Side-chain replacements in a minibinder against a Kocuria NUDIX protein

The target, a NUDIX domain-containing protein from Kocuria: MATRAGAYAVVVEDGKILLSRWVPRNPAMQPSWTLPGGGMEAREQPEDTAVREVFEETGYTVELQELLGVSSFYIDAERRVTPGDGLLHALRVVYRARVTGGSLTPEVDGSSDDARWIPIADLHQYPHLDLVEVGLTMAGLEVNA

The starting binder, 85 residues long: SLSLMQQKKPEYSEMIKQFLKENPNPTAEELDKFLDKLALDFFKQAAKMAPGGEESEEEDEMEDIMAYEAIQGMLKNQVKITKAQ

A model of the two together, with the target as the first chain:
Amino acid sequence: MATRAGAYAVVVEDGKILLSRWVPRNPAMQPSWTLPGGGMEAREQPEDTAVREVFEETGYTVELQELLGVSSFYIDAERRVTPGDGLLHALRVVYRARVTGGSLTPEVDGSSDDARWIPIADLHQYPHLDLVEVGLTMAGLEVNA
Amino acid sequence: SLSLMQQKKPEYSEMIKQFLKENPNPTAEELDKFLDKLALDFFKQAAKMAPGGEESEEEDEMEDIMAYEAIQGMLKNQVKITKAQ
Repeated sequence: MATRAGAYAVVVEDGKILLSRWVPRNPAMQPSWTLPGGGMEAREQPEDTAVREVFEETGYTVELQELLGVSSFYIDAERRVTPGDGLLHALRVVYRARVTGGSLTPEVDGSSDDARWIPIADLHQYPHLDLVEVGLTMAGLEVNA
Repeated sequence: SLSLMQQKKPEYSEMIKQFLKENPNPTAEELDKFLDKLALDFFKQAAKMAPGGEESEEEDEMEDIMAYEAIQGMLKNQVKITKAQ
């Protein structure tokens, strides 16, 4: 079993959530919006990862306000889309954060290609990772039906 | 290329609609199981046909995680849209 840890930020202002758009390697998959964040690098703390990835993907400097939660799921080997052959454990550390500096500047030459404040009420119009829903639930912010 | 693929990929929505037509009151578990397994098998086949270049194991693992999450998010969102109609 391999464990891959990532750290992410829920940044909400005026009913809008800050998201970045992930571009899959496989062109059969459409780009999808997600919480800014990503995999921990060697010797990073989760807090360092979250702040670094938010800046890289969105151009914003953020302050982490609280740990919202930690969530896990598992991908069985037969469900992996890369040539890995083992059970994969995804560990997601999710923080509430607020913007303290910078300006909205989407990443260039990275795995994301856009960054945007998206009204939470409009989220169903945007293809997005389940992580966005997990983060909103942890923050007590859900889309009204 | 990528934009064209996006424009021509409503496939999962149609598969979900057909599943709901055949199973008008599925449990949440039944729906998740159907959609998860079918969608992942499809993307796994497509990914193997066009593998990436010299990616690290960590980069591949993140790609697996992001792809799984994107499929789950898309399927759950489509279920919400279908039930609201």

The binder's third helix lay across a hydrophobic patch formed by the target's Phe73, Ile75, Leu88 and Ala90, and continued toward its Leu129 and Asp130. Two target loops, Pro24–Gln30 and Asp76–Thr82, met the binder's second and third helices, and target arginines 4, 25, 79, 80 and 92 made much of the site basic. All structures and outcomes here are computed predictions, not laboratory measurements.

1. Introducing Leu4→Val/Met15→Gln greatly raised the binder's predicted affinity, and this design became the current lead. Neither first-helix position had steadily touched the target. Val4 now packed against the target's Ala28 and formed a backbone hydrogen bond with it, while the binder's Ser3 reached target Met29 and Gln30. Gln15 stayed off the interface. Docking of the N-terminus may explain the gain, though neither replacement was tested alone.

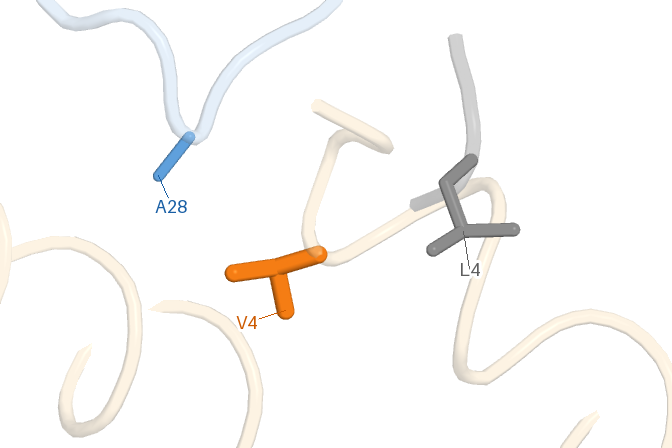
Leu4→Val beside target Ala28, with the old binder laid onto the new pose; old side chains are gray, new ones orange and target residues blue. Only one of the repeated predictions is pictured each time, with dashes for its possible hydrogen bonds; the text goes by what most predictions agree on, which may be fewer bonds.

2. Against the current lead, Asp64→Leu/Glu69→Asp/Asn77→Glu lost on predicted binding. In the third helix, Asp64 had formed a salt bridge with the target's Arg80 and hydrogen bonds with its Val81 and Thr82; leucine, unable to do either, touched target Ile75 instead. Asp69 kept the bridge to target Arg92 but no longer reached Phe73. Glu77 gave up a hydrogen bond to target His124 and sat near the like-charged Glu133.

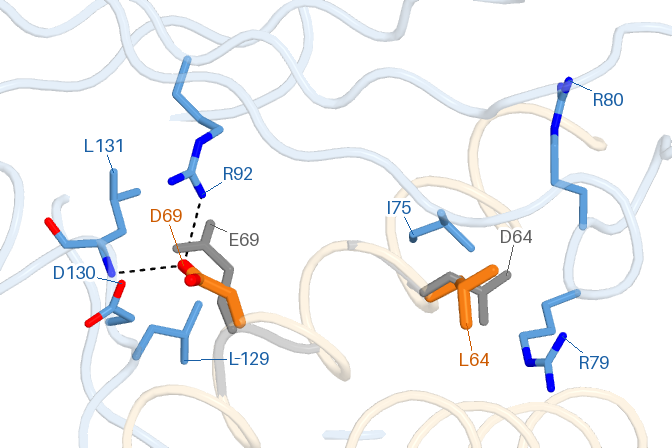
Glu69→Asp and Asp64→Leu, with target Ile75, Arg80, Arg92 and Leu129–Leu131.

3. With Asp36→Glu/Asp64→Glu, modelled binding suffered. Position 36, in the second helix, kept its salt bridge to the target's Arg79. Glu64 still paired with target Arg80, but lost Thr82 and approached the negative Asp85. Since charge was conserved, aspartate's shorter reach probably suited this loop better.

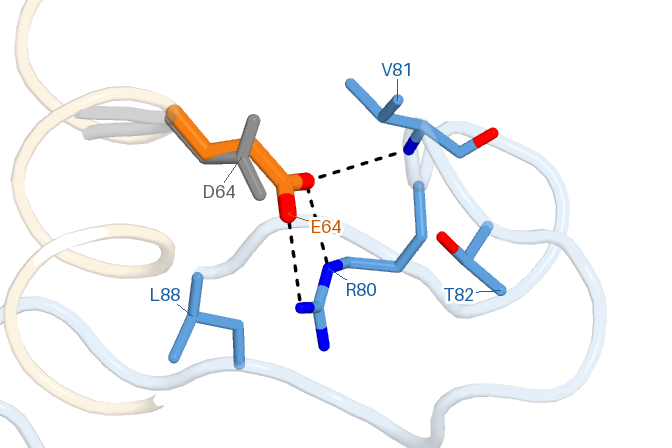
Asp64→Glu, with target Arg80, Val81, Thr82 and Leu88.

4. With Met66→Leu/Tyr68→Glu in place, predicted binding was much weaker than for the current lead. Leu66 still lay against the target's Trp22 and Leu129, and Glu68 kept target Phe73 and Ile75 while adding a salt bridge to Arg79. Those contacts hardly explain the drop. A carboxylate may be a poor substitute for a ring on this hydrophobic surface, and the binder's N-terminus also lost contacts.

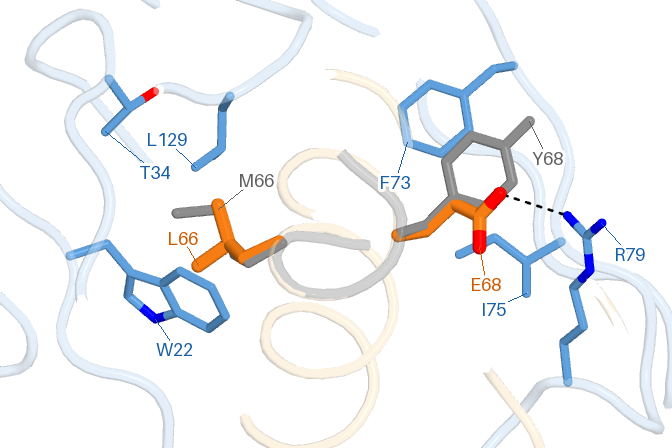
Tyr68→Glu and Met66→Leu, with target Trp22, Phe73, Ile75, Arg79 and Leu129.

5. The computed consequence of Glu61→Ile/Glu63→Asp/Met66→Trp was weakened binding. Ile61 retained the packing on the target's Arg4 and Leu88 but not the salt bridge. Asp63 lost its bridge to target Arg25, though it gained a hydrogen bond to Trp22, and Trp66 added one to target Tyr8. The new bonds apparently did not repay the lost charge pairs.

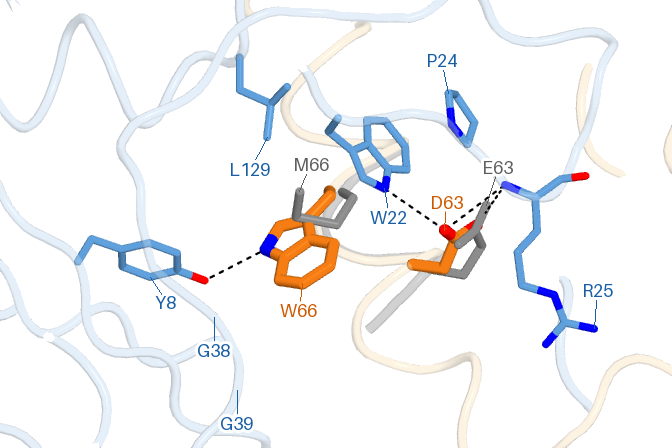
Glu63→Asp and Met66→Trp, with target Tyr8, Trp22, Arg25 and Leu129.

6. Predicted binding deteriorated after Asp64→Arg/Gly73→Asn. Arg64 abandoned the target's Arg80–Thr82 segment for a salt bridge with its Glu78. Asn73 hydrogen-bonded to target His128, which the glycine had only grazed, and the binder shifted on the target. Reversing the charge next to Arg80 was a plausible cause.

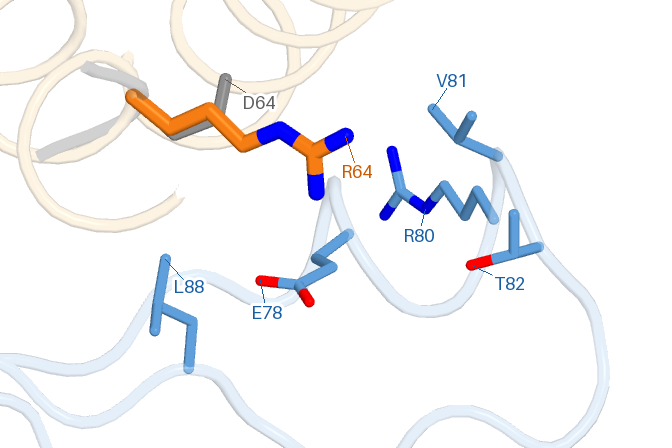
Asp64→Arg, with target Glu78, Arg80, Val81 and Thr82.

7. Introducing Leu40→Arg/Ile65→Leu/Ala67→Ser raised predicted affinity, and this became the current lead. In the second helix, Arg40 traded leucine's packing on the target's Glu78 for a hydrogen bond to the backbone of its Tyr74. Leu65 stayed on the hydrophobic patch, extending to target Ile75 and His89. Ser67 kept target Met29 but not Val81. The binder's Met5 and Gln6 also hydrogen-bonded to target Ala28 and Gln30, respectively. No single replacement could be credited.

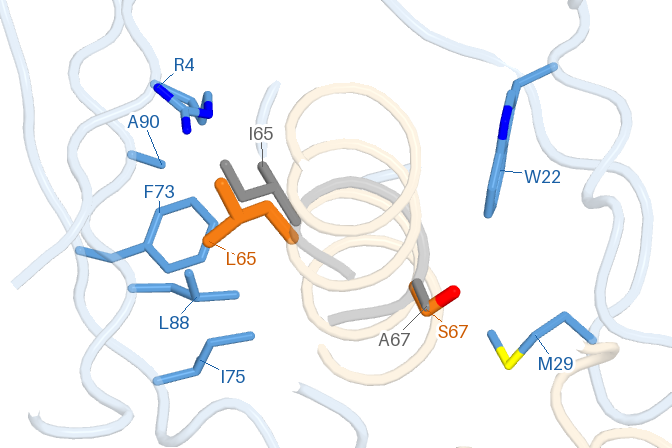
Ile65→Leu and Ala67→Ser, with target Arg4, Met29, Phe73, Ile75, Leu88 and Ala90.

8. Against the current lead, Gln6→Ile/Gln72→His likely lost on binding in the model. His72 added a hydrogen bond to the target's Asp130, which glutamine had merely leaned on. Ile6, however, could not reproduce Gln6's hydrogen bond to target Gln30, and the binder's Val4 and Met5 lost their bonds to Ala28. Loosening of the N-terminus probably outweighed the new bond.

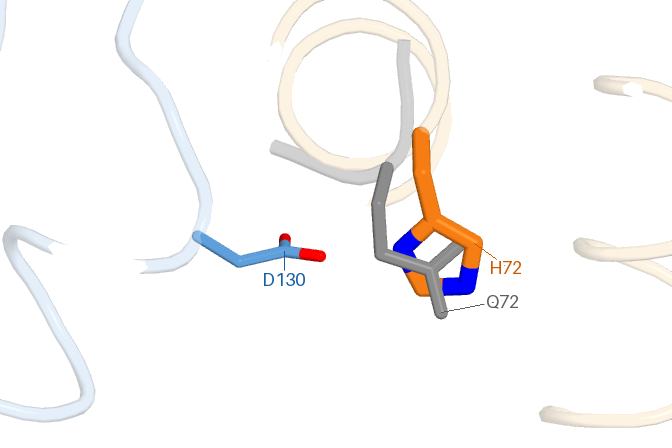
Gln72→His, with target Asp130.

9. With Ala46→Gly/Asp60→His/Lys76→Ala, modelled binding suffered badly. Ala46 had made a backbone hydrogen bond to the target's Asn26, while Asp60 and Lys76 had formed salt bridges with target Arg25 and Asp130, respectively. None of the new residues held a steady contact. Besides the lost charge pairs, glycine may have loosened the second helix.

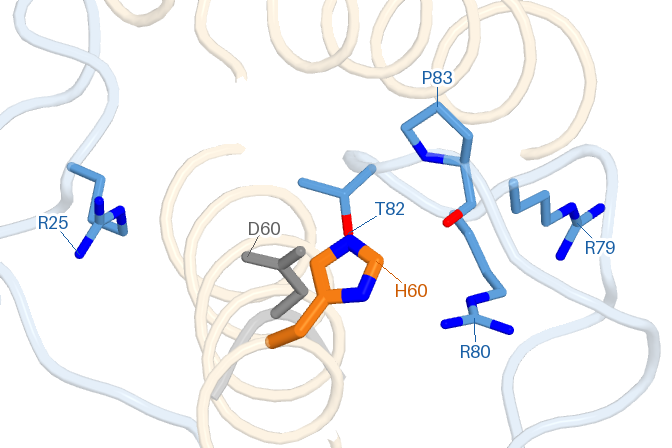
Asp60→His, with target Arg25, Arg79, Arg80 and Thr82.

10. With Lys44→Tyr/Ala70→Gln in place, predicted binding was far weaker than for the current lead. Tyr44 only brushed the target's Glu78, where lysine had packed. Ala70 had rested on target Leu129; glutamine also reached Trp22 and Met29 and hydrogen-bonded to Gln30 and Ser32. Yet the binder moved and lost N-terminal contacts, suggesting that the larger side chain fitted only by displacing it.

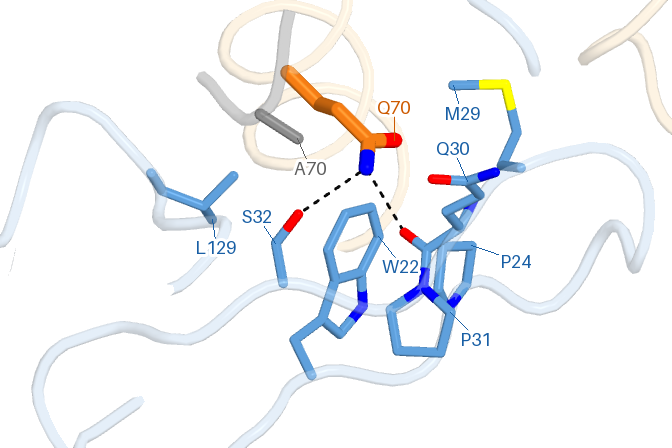
Ala70→Gln, with target Trp22, Met29, Gln30, Ser32 and Leu129.

11. The computed consequence of Phe43→Val/Ala50→Leu/Leu65→Gln was greatly weakened binding. Val43 touched the target's Arg79 and Val81, in place of Phe43's Ile75 and Glu78. In the binder's loop, Leu50 kept target Asn26 and exchanged Arg79 for Thr82. Gln65 retained only target Phe73 and Ala90 from leucine's broad footprint. Poorer coverage of the hydrophobic patch was a likely contributor.

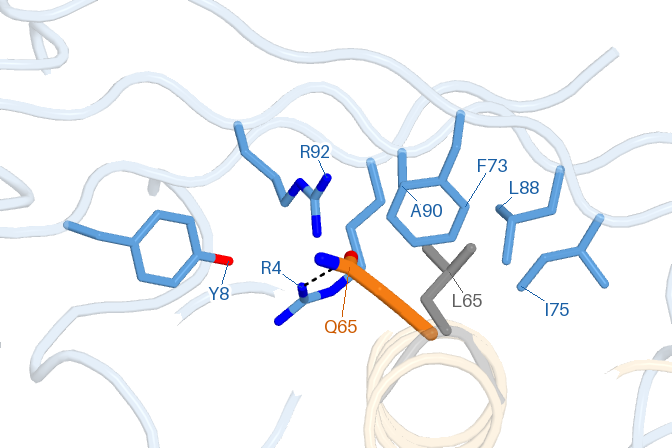
Leu65→Gln, with target Arg4, Phe73, Ile75, Leu88 and Ala90.

12. Predicted binding deteriorated sharply after Met5→His/Met49→Tyr. Met5 had lain against the target's Met29 and Gln30, with a backbone bond to Ala28; His5 made no lasting contact, and the binder's Ser3 and Val4 lost their hold too. Tyr49 sat on target Asn26 and Pro27 rather than Ala28. Flexible methionines may follow this loop better than rigid rings.

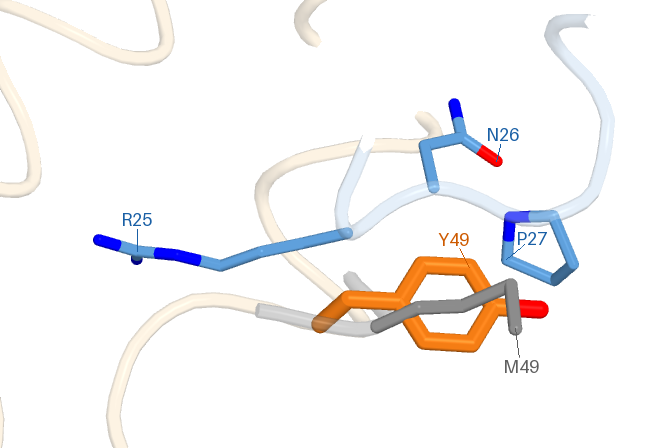
Met49→Tyr, with target Arg25, Asn26 and Pro27 and the old binder laid onto the new pose.

13. Introducing Glu63→Ala/Leu65→Glu greatly lowered predicted affinity. Ala63 lost glutamate's salt bridge and hydrogen bond to the target's Arg25, and the binder's Glu59 and Asp60 lost their bonds to that residue as well. Glu65 paired with target Arg4 but left Ile75, Leu88 and His89. As in round 11, a polar side chain covered less of the patch.

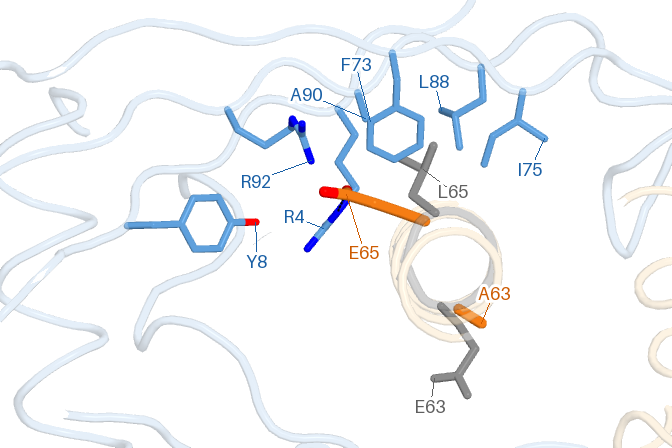
Leu65→Glu and Glu63→Ala, with target Arg4, Phe73, Ile75, Leu88 and Ala90.

14. Against the current lead, Val4→Leu/Leu65→Ile won on predicted binding and was carried forward. Both replacements restored starting residues. Leu4 held the target's Ala28 just as valine had, so that contact did not require valine. Ile65 kept target Arg4, Phe73, Leu88 and Ala90 but released Ile75 and His89, while the binder's Glu63 and Ser67 picked up target Thr82 and Val81, respectively. The contacts offered no clear reason for the gain.

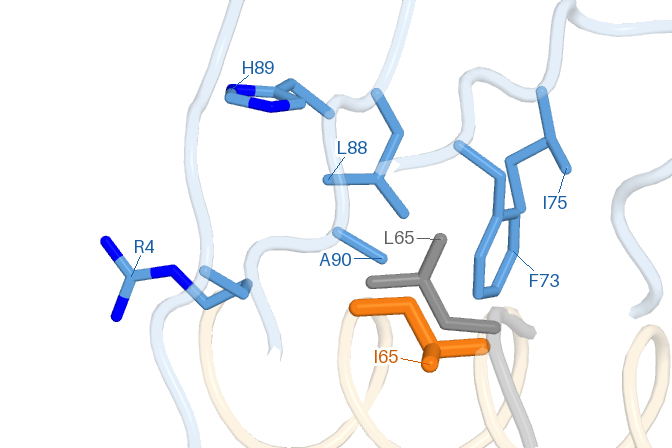
Leu65→Ile, with target Arg4, Phe73, Ile75, Leu88, His89 and Ala90.

15. With Arg40→Val/Ser67→Val, modelled binding suffered. In the current lead, Arg40 had formed salt bridges with the target's Asp76 and Glu78; valine merely skimmed Arg79. Val67 added target Trp22 to serine's contacts with Met29 and Val81, but the binder's N-terminus loosened. Losing the charge pairs probably mattered, though the two replacements were not separated.

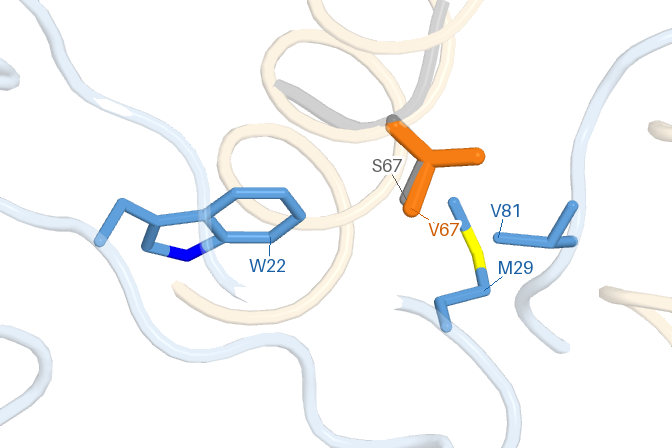
Ser67→Val, with target Trp22, Met29 and Val81.

16. With Ala50→Ser/Glu61→Asp in place, predicted binding was about the same, and the current lead stayed. Position 50 remained at the fringe of the target's Asn26 and Val81. Asp61 preserved the contacts with target Arg4 and Leu88 and added a salt bridge to Arg80, so either acid seemed acceptable here.

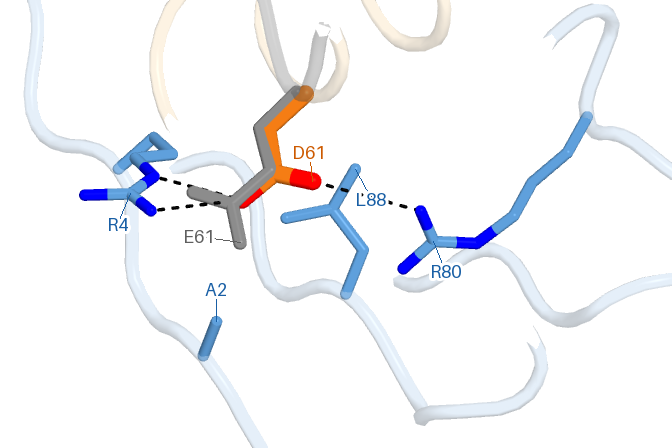
Glu61→Asp, with target Ala2, Arg4, Arg80 and Leu88.

The best design came from round 14. It differed from the start by Met15→Gln/Leu40→Arg/Ala67→Ser and was predicted to bind far better, with a confidently modelled interface.

Its sequence: SLSLMQQKKPEYSEQIKQFLKENPNPTAEELDKFLDKLARDFFKQAAKMAPGGEESEEEDEMEDIMSYEAIQGMLKNQVKITKAQ

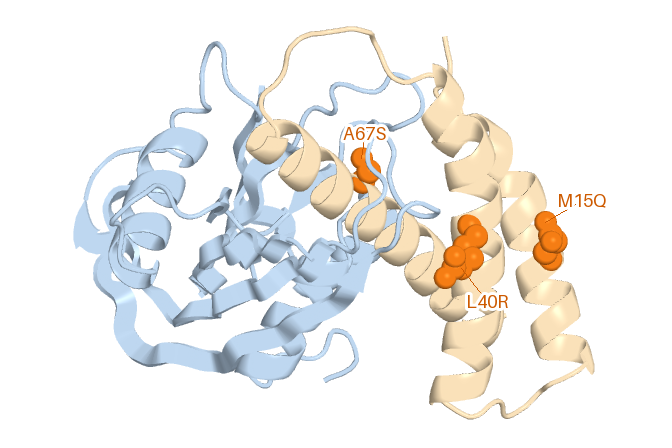
The final complex, with the target pale blue, the binder pale orange and side chains that differ from the start as orange spheres.

Because replacements came in groups, the lessons for individual positions are inferences. The predictions favor a third helix with an aliphatic residue, isoleucine or leucine, at 65 and tyrosine at 68 over the target's Phe73 patch, methionine at 66 against its Trp22, and small residues at 67 and 70. Around this core they favor acids facing the target's arginines: Asp60 and Glu63 for Arg25, either acid at 61 for Arg4, Glu69 for Arg92, and specifically Asp64 for the Arg80–Thr82 loop. The binder's Arg40 and Lys76 answer the target's Asp76/Glu78 and Asp130, and its Leu4, Met5 and Gln6 hold the Ala28–Gln30 stretch, a grip that weakened in many losing designs.

The predictions argue against polar residues at 65, an acid at 68, bulk at 70, removal of these charge pairs, and disturbance of the N-terminus. A new hydrogen bond or salt bridge rarely appeared to pay when it came at the cost of existing contacts.